Researcher: The target is a CARD domain-containing protein from Clupeocephala, possibly just one domain of it: SSVVPGQRQSDKGHFVDRNRKELIDRVSNVVPILDHLLQEKVLKDEQYDDAMAERTAQTKMRFLFSGPLKSAGVRGKDVLLSALKEYEPYLIEDLEEKEG

The starting binder is an antibody Fv: VH: QVQLVQSGAEVKKPGASVKVSCKASGYTFTDYQIHWVRQAPGQGLEWMGNILPDSGYANYAEKFKNRVTMTRDTSISTAYMELSRLRSDDTAVYYCAREDELTGLDYWGQGTLVTVSS VL: DIVMTQSPLSLPVTPGEPASISCRSSQNLSRGKSNRNIEWYLQKPGQSPQLLIYKASTRFSGVPDRFSGSGSGTDFTLKISRVEAEDVGVYYCFQSLYNPKTFGQGTKVEIK

The two are predicted to dock like this:
Amino acid sequence: SSVVPGQRQSDKGHFVDRNRKELIDRVSNVVPILDHLLQEKVLKDEQYDDAMAERTAQTKMRFLFSGPLKSAGVRGKDVLLSALKEYEPYLIEDLEEKEG
Amino acid sequence: QVQLVQSGAEVKKPGASVKVSCKASGYTFTDYQIHWVRQAPGQGLEWMGNILPDSGYANYAEKFKNRVTMTRDTSISTAYMELSRLRSDDTAVYYCAREDELTGLDYWGQGTLVTVSS
Amino acid sequence: DIVMTQSPLSLPVTPGEPASISCRSSQNLSRGKSNRNIEWYLQKPGQSPQLLIYKASTRFSGVPDRFSGSGSGTDFTLKISRVEAEDVGVYYCFQSLYNPKTFGQGTKVEIK
Repeated sequence: SSVVPGQRQSDKGHFVDRNRKELIDRVSNVVPILDHLLQEKVLKDEQYDDAMAERTAQTKMRFLFSGPLKSAGVRGKDVLLSALKEYEPYLIEDLEEKEG
Repeated sequence: QVQLVQSGAEVKKPGASVKVSCKASGYTFTDYQIHWVRQAPGQGLEWMGNILPDSGYANYAEKFKNRVTMTRDTSISTAYMELSRLRSDDTAVYYCAREDELTGLDYWGQGTLVTVSS
Repeated sequence: DIVMTQSPLSLPVTPGEPASISCRSSQNLSRGKSNRNIEWYLQKPGQSPQLLIYKASTRFSGVPDRFSGSGSGTDFTLKISRVEAEDVGVYYCFQSLYNPKTFGQGTKVEIK
């Protein structure tokens, strides 16, 4: 079977999609997140280079959501969430509390 | 060419607040994050937090979270750090520094001495 | 919080001789072979800190080639191949990978 037990995505979409605006506005530690996404092959080299070419953390995150993340599937979004929990733990904790 | 110029030294009593300014020139202010780092006399460097000048969102070290506010005014390319409920162990030189995401904290202000004494 | 432990904390050197400063982190700071978030700063007497080395081993613009950085994982080293009088000051390692970002305690290099 293709179904993975314990998948946490809700019917309203993935956590990162639900919190898109806050993630774009508040993530400051974006370069380590992009490095992680490249290492985990969520981003191809070209996509990583395009994201790194954005001038600010906010525009880097916006690029990610507007392009690569749309095609990344649940696995790619899970990898992003994992990186966010590692490098932006207080932001993620705050967002999880607001949803709870 | 790139410069970060900070406001002058301050003498404060315990319980007061201080607001240090950091005026940037020679680059596009909203393209670079500003970090605040302090140094008590004879001691090492301590990271306090940073601000995203484009969105205005700030991140704080937990130690300072309840007492520090970092803001900016993009119209005059200036970042601010305000520390409240001052204690004598807050006596330090406070630095602002620009983050270049490809390298690191590449330009620093001259430092602002804040002395807290009763 | 990530603890960055420097050794030694005080380093008197004879001009022209090499110097070596160790920095150990309480957690692995490498991403694969990347050390993007490890930097070294020098604070000369009476001055603001200045960036010397980024990505653990890359010299910042204008930094003489007698300075070199190396290491990965939890262990990082700054070396000065031949110490000059202008190299005196306090050297700090810094990690920016995890919040709060943290400096080592500093290593004071002075001429003896």

Where does it sit?

Modeller: All the contacts and binding outcomes here come from predicted structures, and none is measured. H: and L: mark the antibody's heavy and light chains, target residues have no prefix, and each chain is numbered sequentially.

The site is mostly helical, with Ser28 and Asn29 in a loop. The heavy chain gathers around Asp25, Arg26 and Ser28 and reaches Arg55, Gln58 and Lys60. The light chain covers Asn29, Val31, Pro32, Asp35, Tyr48, Glu86 and Tyr87.

Researcher: With that as the working design, what does H:L52F/L:G32T do?

Modeller: H:Leu52 in CDR-H2 rests against Ser28, and L:Gly32 in CDR-L1 grazes Gln39. The pair is predicted to be strongly deleterious. No reliable pose emerges. Both swaps add bulk, so crowding is possible, but neither can be singled out.

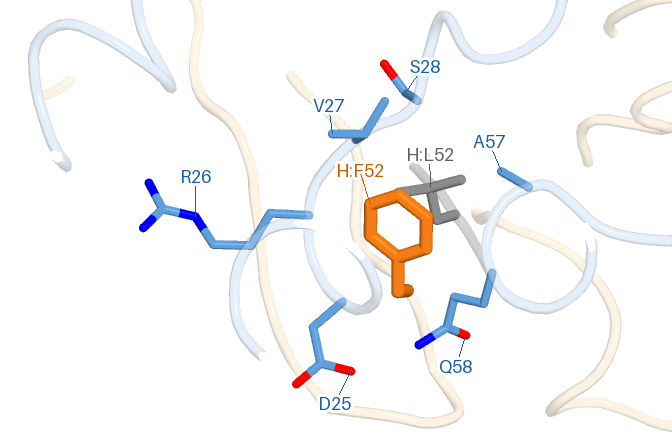
H:L52F near Arg26, Ser28 and Gln58, with the old side chain gray, the new one orange and target residues blue. In every panel, a dashed line is a polar contact in that particular model; the discussion ignores those that don't recur across predictions.

Researcher: What about L:Y98W/L:N99V, in CDR-L3?

Modeller: L:Tyr98 hydrogen-bonds to Glu86 and lies against it and Tyr87, while L:Asn99 only brushes Tyr87. Computed binding goes down. Tryptophan keeps the tyrosine's contacts, valine meets Tyr90, and H:Gln33 adds packing with Ser28, so the contacts do not explain the loss.

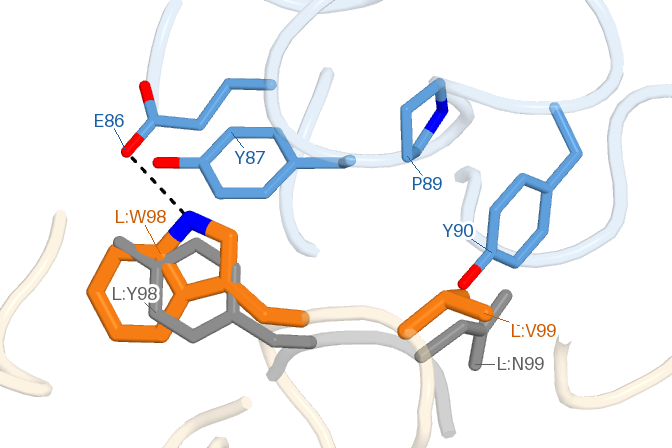
L:Y98W/L:N99V beside Glu86, Tyr87 and Tyr90.

Researcher: And H:Y57N?

Modeller: H:Tyr57 in CDR-H2 lies against Arg26 and hydrogen-bonds to it. Predicted binding is reduced. Asparagine touches Asp25 and Arg26 and bonds to the Asp25 backbone instead, while H:Asn50 gains a hydrogen bond to Ser28. These polar contacts probably cannot replace the broad surface a ring offers arginine.

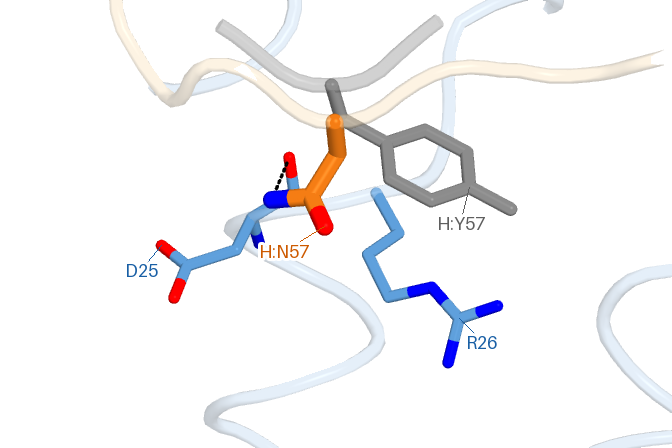
H:Y57N beside Asp25 and Arg26.

Researcher: How does H:L52E fare?

Modeller: This puts a charge where leucine meets Ser28. The swap is predicted to be very harmful, and the complex has no dependable arrangement. A carboxylate is costly to strip of water, which may matter in a spot suited to nonpolar packing.

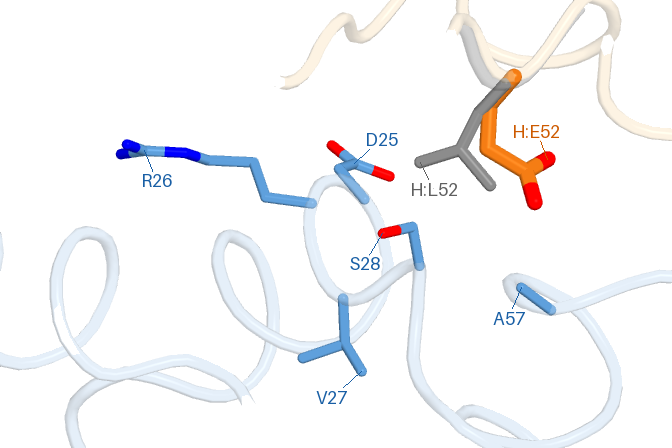
H:L52E laid onto the working design's pose, near Asp25, Arg26 and Ser28.

Researcher: What happens with L:Y98L?

Modeller: It replaces the tyrosine that contacts Glu86 and Tyr87, and is predicted to be deleterious. Leucine keeps Tyr87 but loses Glu86. The salt bridge from L:Arg36 to Asp35 also goes, although H:Asp31 picks up Thr56. Leucine's side chain cannot donate a hydrogen bond, which may contribute, but tryptophan kept that bond in a candidate that also fell behind.

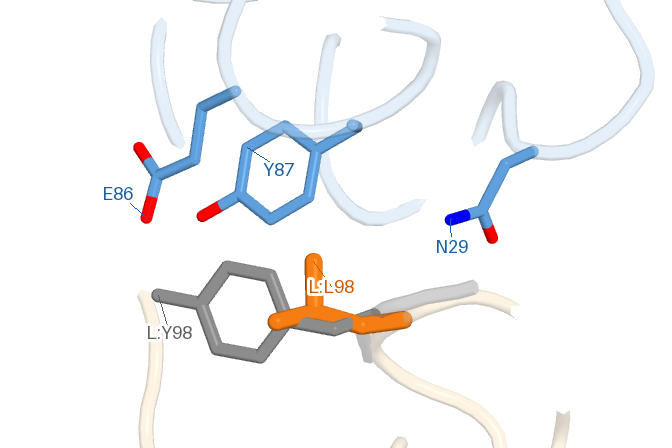
L:Y98L with Asn29, Glu86 and Tyr87.

Researcher: And H:L52F/H:S55G?

Modeller: Both are in CDR-H2, where H:Leu52 touches Ser28 and H:Ser55 sits against Asp25, hydrogen-bonding to its backbone. Computed binding goes down sharply, leaving no trustworthy pose. Phenylalanine is now common to two poor candidates, which is suggestive, but glycine also removes a hydroxyl and may loosen the loop.

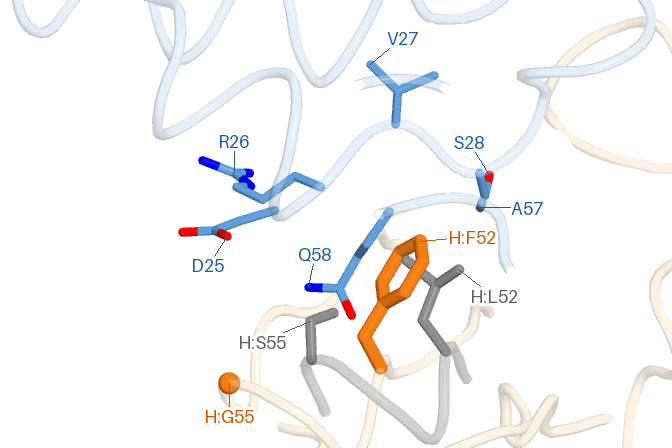
H:L52F/H:S55G near Asp25, Arg26 and Ser28.

Researcher: What does H:D54E/H:Y57E give?

Modeller: H:Asp54, in the same loop, contacts Gln58, and H:Tyr57 holds Arg26. Predicted binding is greatly reduced. H:Glu54 still reaches Gln58, while H:Glu57 touches Asp25 and Arg26 without forming a salt bridge. New contacts appear elsewhere, from H:Gln33 and H:Asn50 to Ser28 and from L:Lys101 to Asn29, but do not compensate. Losing the ring is a plausible cause, though this pair cannot establish it.

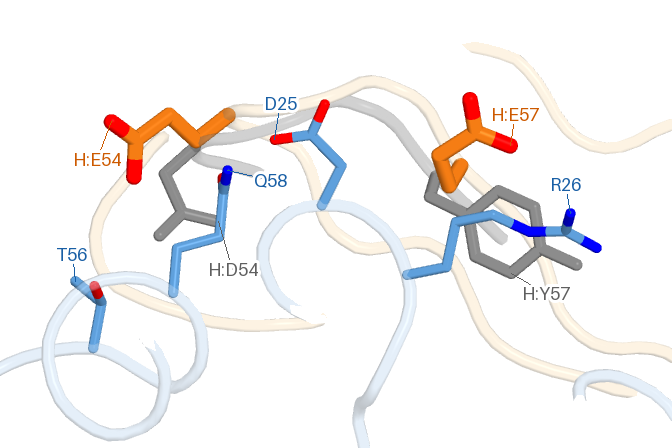
H:D54E/H:Y57E with Asp25, Arg26, Thr56 and Gln58.

Researcher: How about H:L52W/H:E101L?

Modeller: Along with the leucine at Ser28, this replaces H:Glu101 in CDR-H3, which touches Val31 and forms a salt bridge with Lys60. The candidate is predicted to be harmful. The antibody adopts a different pose, with tryptophan against Val74, Arg75 and Asp78, hydrogen-bonded to the last, and leucine against Arg8, Asp78 and Leu81. Tryptophan may be too large for the original site, but the move makes either swap hard to judge.

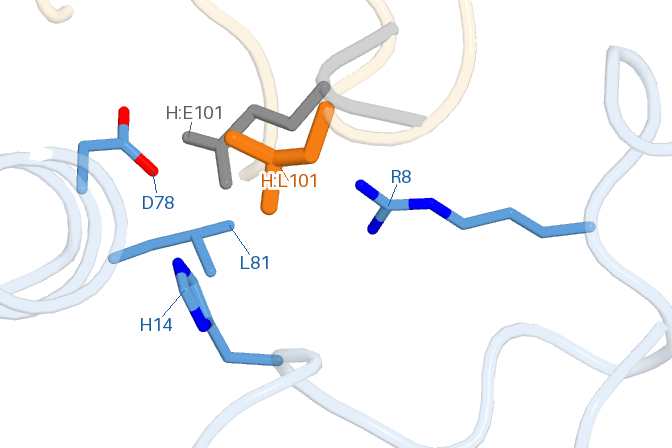
H:E101L near Arg8, Asp78 and Leu81, with the old binder laid onto the new pose.

Researcher: And H:L52A?

Modeller: That trims the side chain at Ser28 to a methyl group. It is predicted to be strongly deleterious, and the antibody cannot be placed with confidence. With smaller, charged and aromatic replacements all appearing in poorer candidates, the position seems to need leucine's size and nonpolar shape.

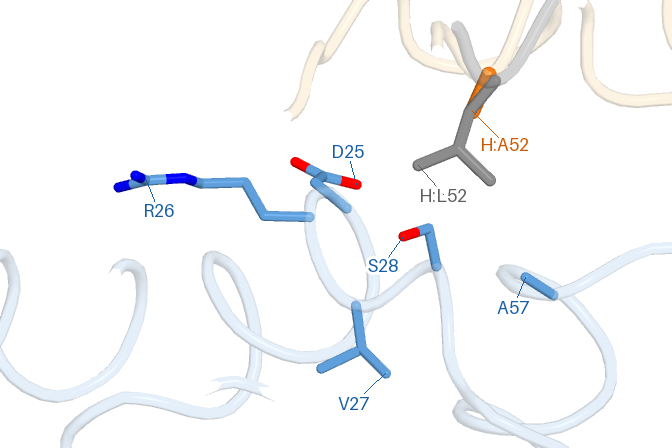
H:L52A near Arg26, Val27 and Ser28.

Researcher: What does H:Y57E do alone?

Modeller: The tyrosine at Arg26 goes, this time with H:Asp54 intact. Computed binding drops steeply, with no convincing pose. This swap is therefore enough for a large loss. Glutamate might seem a natural partner for arginine, but it lacks the ring, as asparagine does, and nearby Asp25 may repel it.

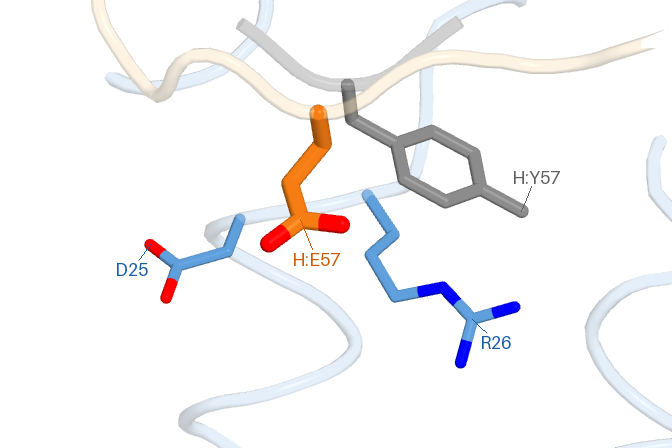
H:Y57E beside Asp25 and Arg26.

Researcher: What about H:E101W?

Modeller: A large aromatic replaces the glutamate that meets Val31 and Lys60. Predicted binding is much reduced. The pose is too uncertain to read contacts from, so either the indole's bulk or the missing charge could be responsible.

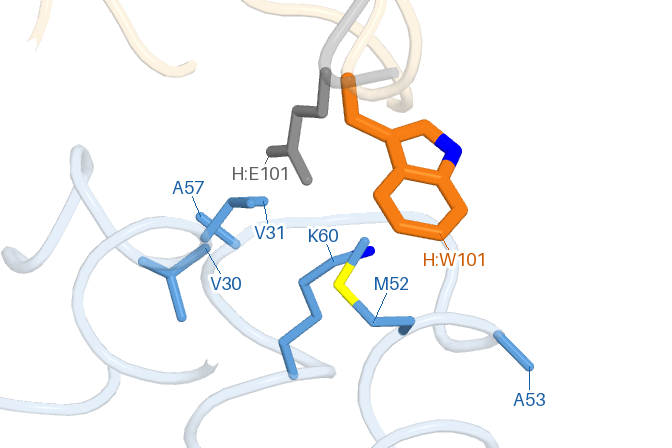
H:E101W laid onto the working design's pose, near Val31, Met52 and Lys60.

Researcher: And H:E101L/L:R31K?

Modeller: The same glutamate changes, together with L:Arg31 in CDR-L1, which leans on Tyr87 and hydrogen-bonds to it. This pair is predicted to be beneficial, and both swaps enter the working design. H:Leu101 lies against Thr56 and Lys60, and L:Lys31 forms a salt bridge with Glu86. Leucine may suit the nonpolar parts of threonine and lysine, and the new charge pair may help, but the credit cannot be divided. The salt bridge to Lys60 is evidently dispensable in this combination.

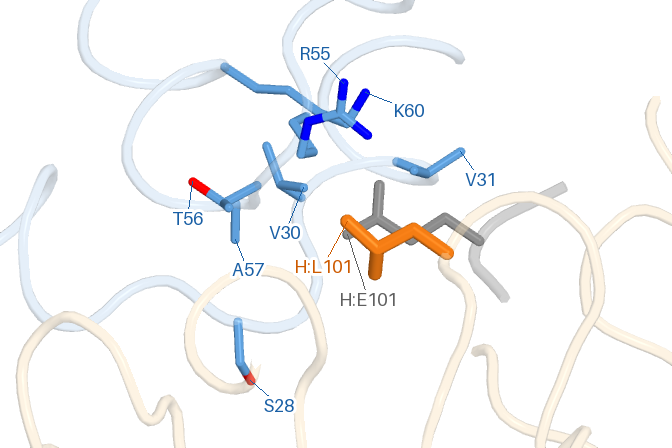
H:E101L with Val31, Thr56 and Lys60.

Researcher: From there, what does H:N50R do?

Modeller: H:Asn50 in CDR-H2 makes only glancing contact with Ser28. Computed binding goes down. Arginine presses against Ser28 and hydrogen-bonds to both its backbone and side chain, and L:Lys101 bonds to Asn29. Those gains do not account for the result. Confining a long, charged residue may cost more than the bonds return.

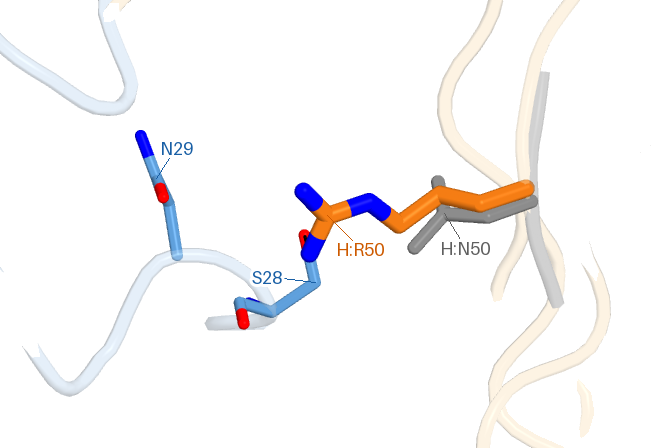
H:N50R beside Ser28 and Asn29.

Researcher: How does H:D31Y fare?

Modeller: In the working design, H:Asp31 in CDR-H1 sits against Arg55 and forms a salt bridge with it. The swap is predicted to be harmful. Tyrosine still touches Arg55 but cannot pair with its charge, suggesting that this arginine is better served by an acid.

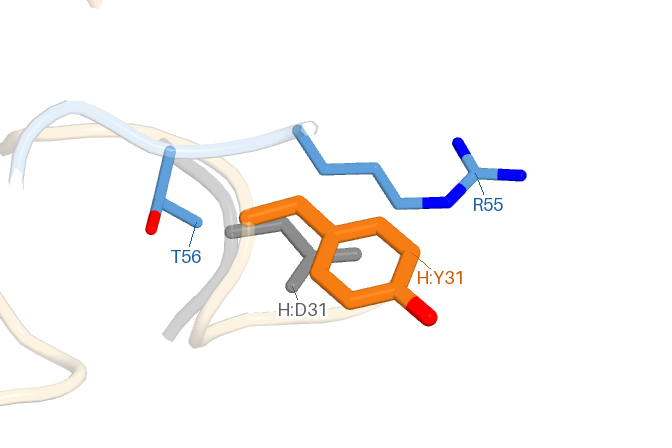
H:D31Y beside Arg55 and Thr56.

Researcher: What happens with L:N37Y?

Modeller: L:Asn37 in CDR-L1 only just reaches Pro32. Predicted binding is improved, and the swap joins the working design. Tyrosine covers Val31 and Pro32 and hydrogen-bonds to the Val31 backbone and to Asp35. Elsewhere, H:Asn50 bonds to Ser28, L:Lys101 bonds to Asn29 and H:Leu52 meets Arg26, while a backbone hydrogen bond from L:Gly32 to Gln39 is lost. The ring probably fills unused space over a nonpolar patch while carrying its hydroxyl to polar partners.

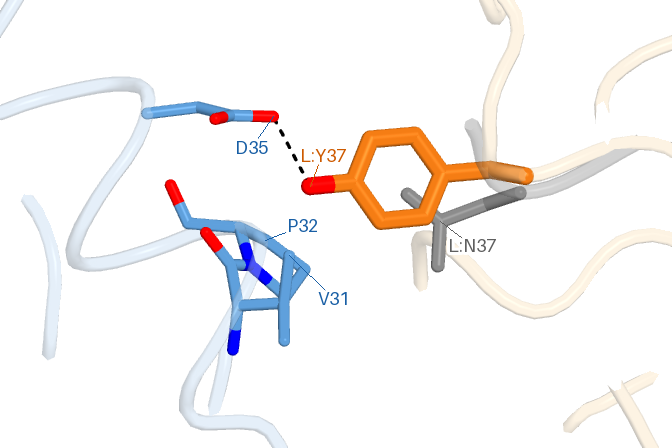
L:N37Y with Val31, Pro32 and Asp35.

Researcher: And L:K101Q?

Modeller: L:Lys101 in CDR-L3 now has that hydrogen bond to Asn29. Replacing it is predicted to be highly deleterious. Glutamine finds no lasting target contact, the pose shifts, and both the H:Asn50 bond to Ser28 and the H:Leu52 contact with Arg26 disappear. Lysine's reach or charge may help seat both chains around this loop.

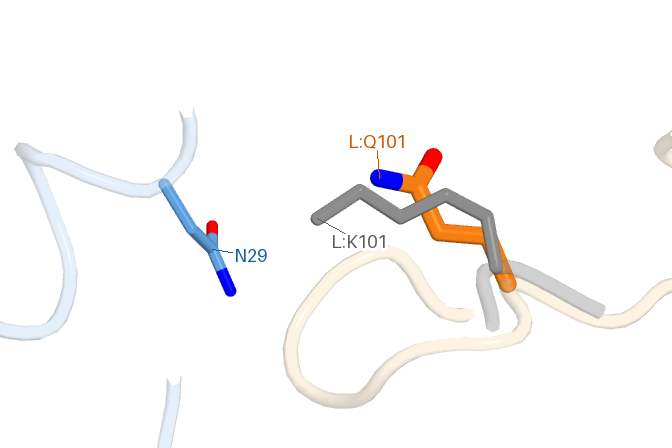
L:K101Q beside Asn29.

Researcher: What does H:D54E do alone?

Modeller: H:Asp54 at this stage hydrogen-bonds to Thr56 and touches Gln58. Predicted binding is essentially unchanged, and the working design keeps aspartate. Glutamate retains Gln58 but loses the Thr56 bond, which suggests that bond contributes little.

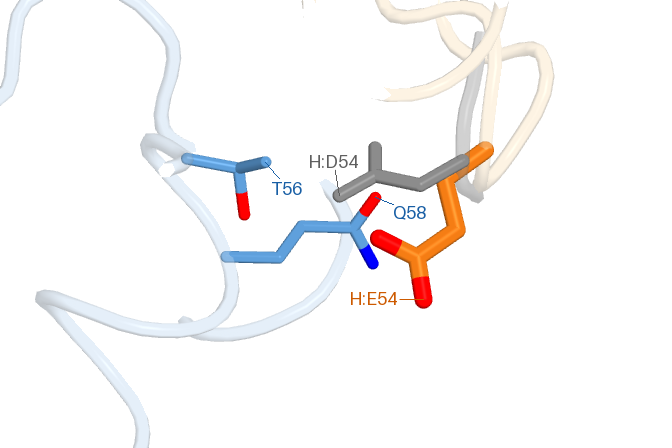
H:D54E beside Thr56 and Gln58.

Researcher: Which design comes out best overall?

Modeller: The one carrying H:E101L/L:R31K/L:N37Y: VH: QVQLVQSGAEVKKPGASVKVSCKASGYTFTDYQIHWVRQAPGQGLEWMGNILPDSGYANYAEKFKNRVTMTRDTSISTAYMELSRLRSDDTAVYYCAREDLLTGLDYWGQGTLVTVSS VL: DIVMTQSPLSLPVTPGEPASISCRSSQNLSKGKSNRYIEWYLQKPGQSPQLLIYKASTRFSGVPDRFSGSGSGTDFTLKISRVEAEDVGVYYCFQSLYNPKTFGQGTKVEIK

Its predicted binding is far better than the starting design's, and its interface is modelled with confidence. Here H:Leu101 rests on Lys60, and L:Lys31 touches and hydrogen-bonds to Tyr87, so the earlier salt bridge to Glu86 does not persist.

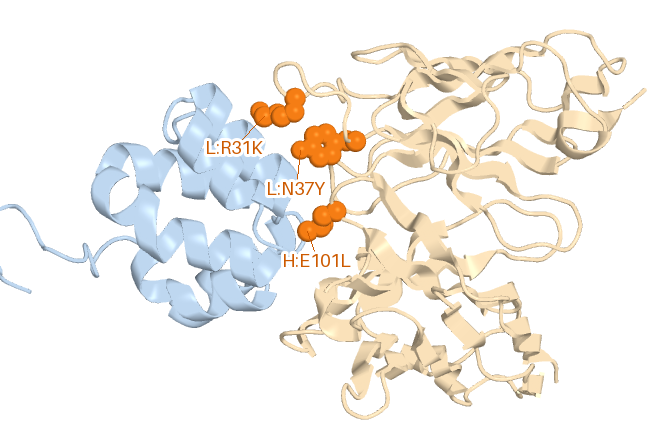
The whole final complex, with the target pale blue, the binder pale orange and side chains that differ from the start as orange spheres.

Researcher: So what does this target want from a binder?

Modeller: The predictions favor a close fit around Ser28 and Asn29. That means a medium-sized nonpolar side chain at H:Leu52, a long, positive hydrogen-bond donor at L:Lys101 and a compact polar residue at H:Asn50. They also favor tyrosines: H:Tyr57 against Asp25 and Arg26, L:Tyr37 over Val31 and Pro32 with a bond to Asp35, and L:Tyr98 against Glu86 and Tyr87. H:Asp31 supplies an acid for Arg55, while H:Leu101 and L:Lys31 are supported only as a pair. H:Gln33, H:Asn59, L:Arg36 and L:Leu97 also make modelled contacts, though no swap tests them, and H:Asp54 tolerates a longer acid.

The predictions argue against shrinking or charging H:Leu52, and less directly against enlarging it. They also disfavor trading the H:Tyr57 ring for an amide or acid, L:Tyr98 for leucine, H:Asp31 for tyrosine or L:Lys101 for glutamine, and adding the bulk of arginine at H:50 or tryptophan at H:101.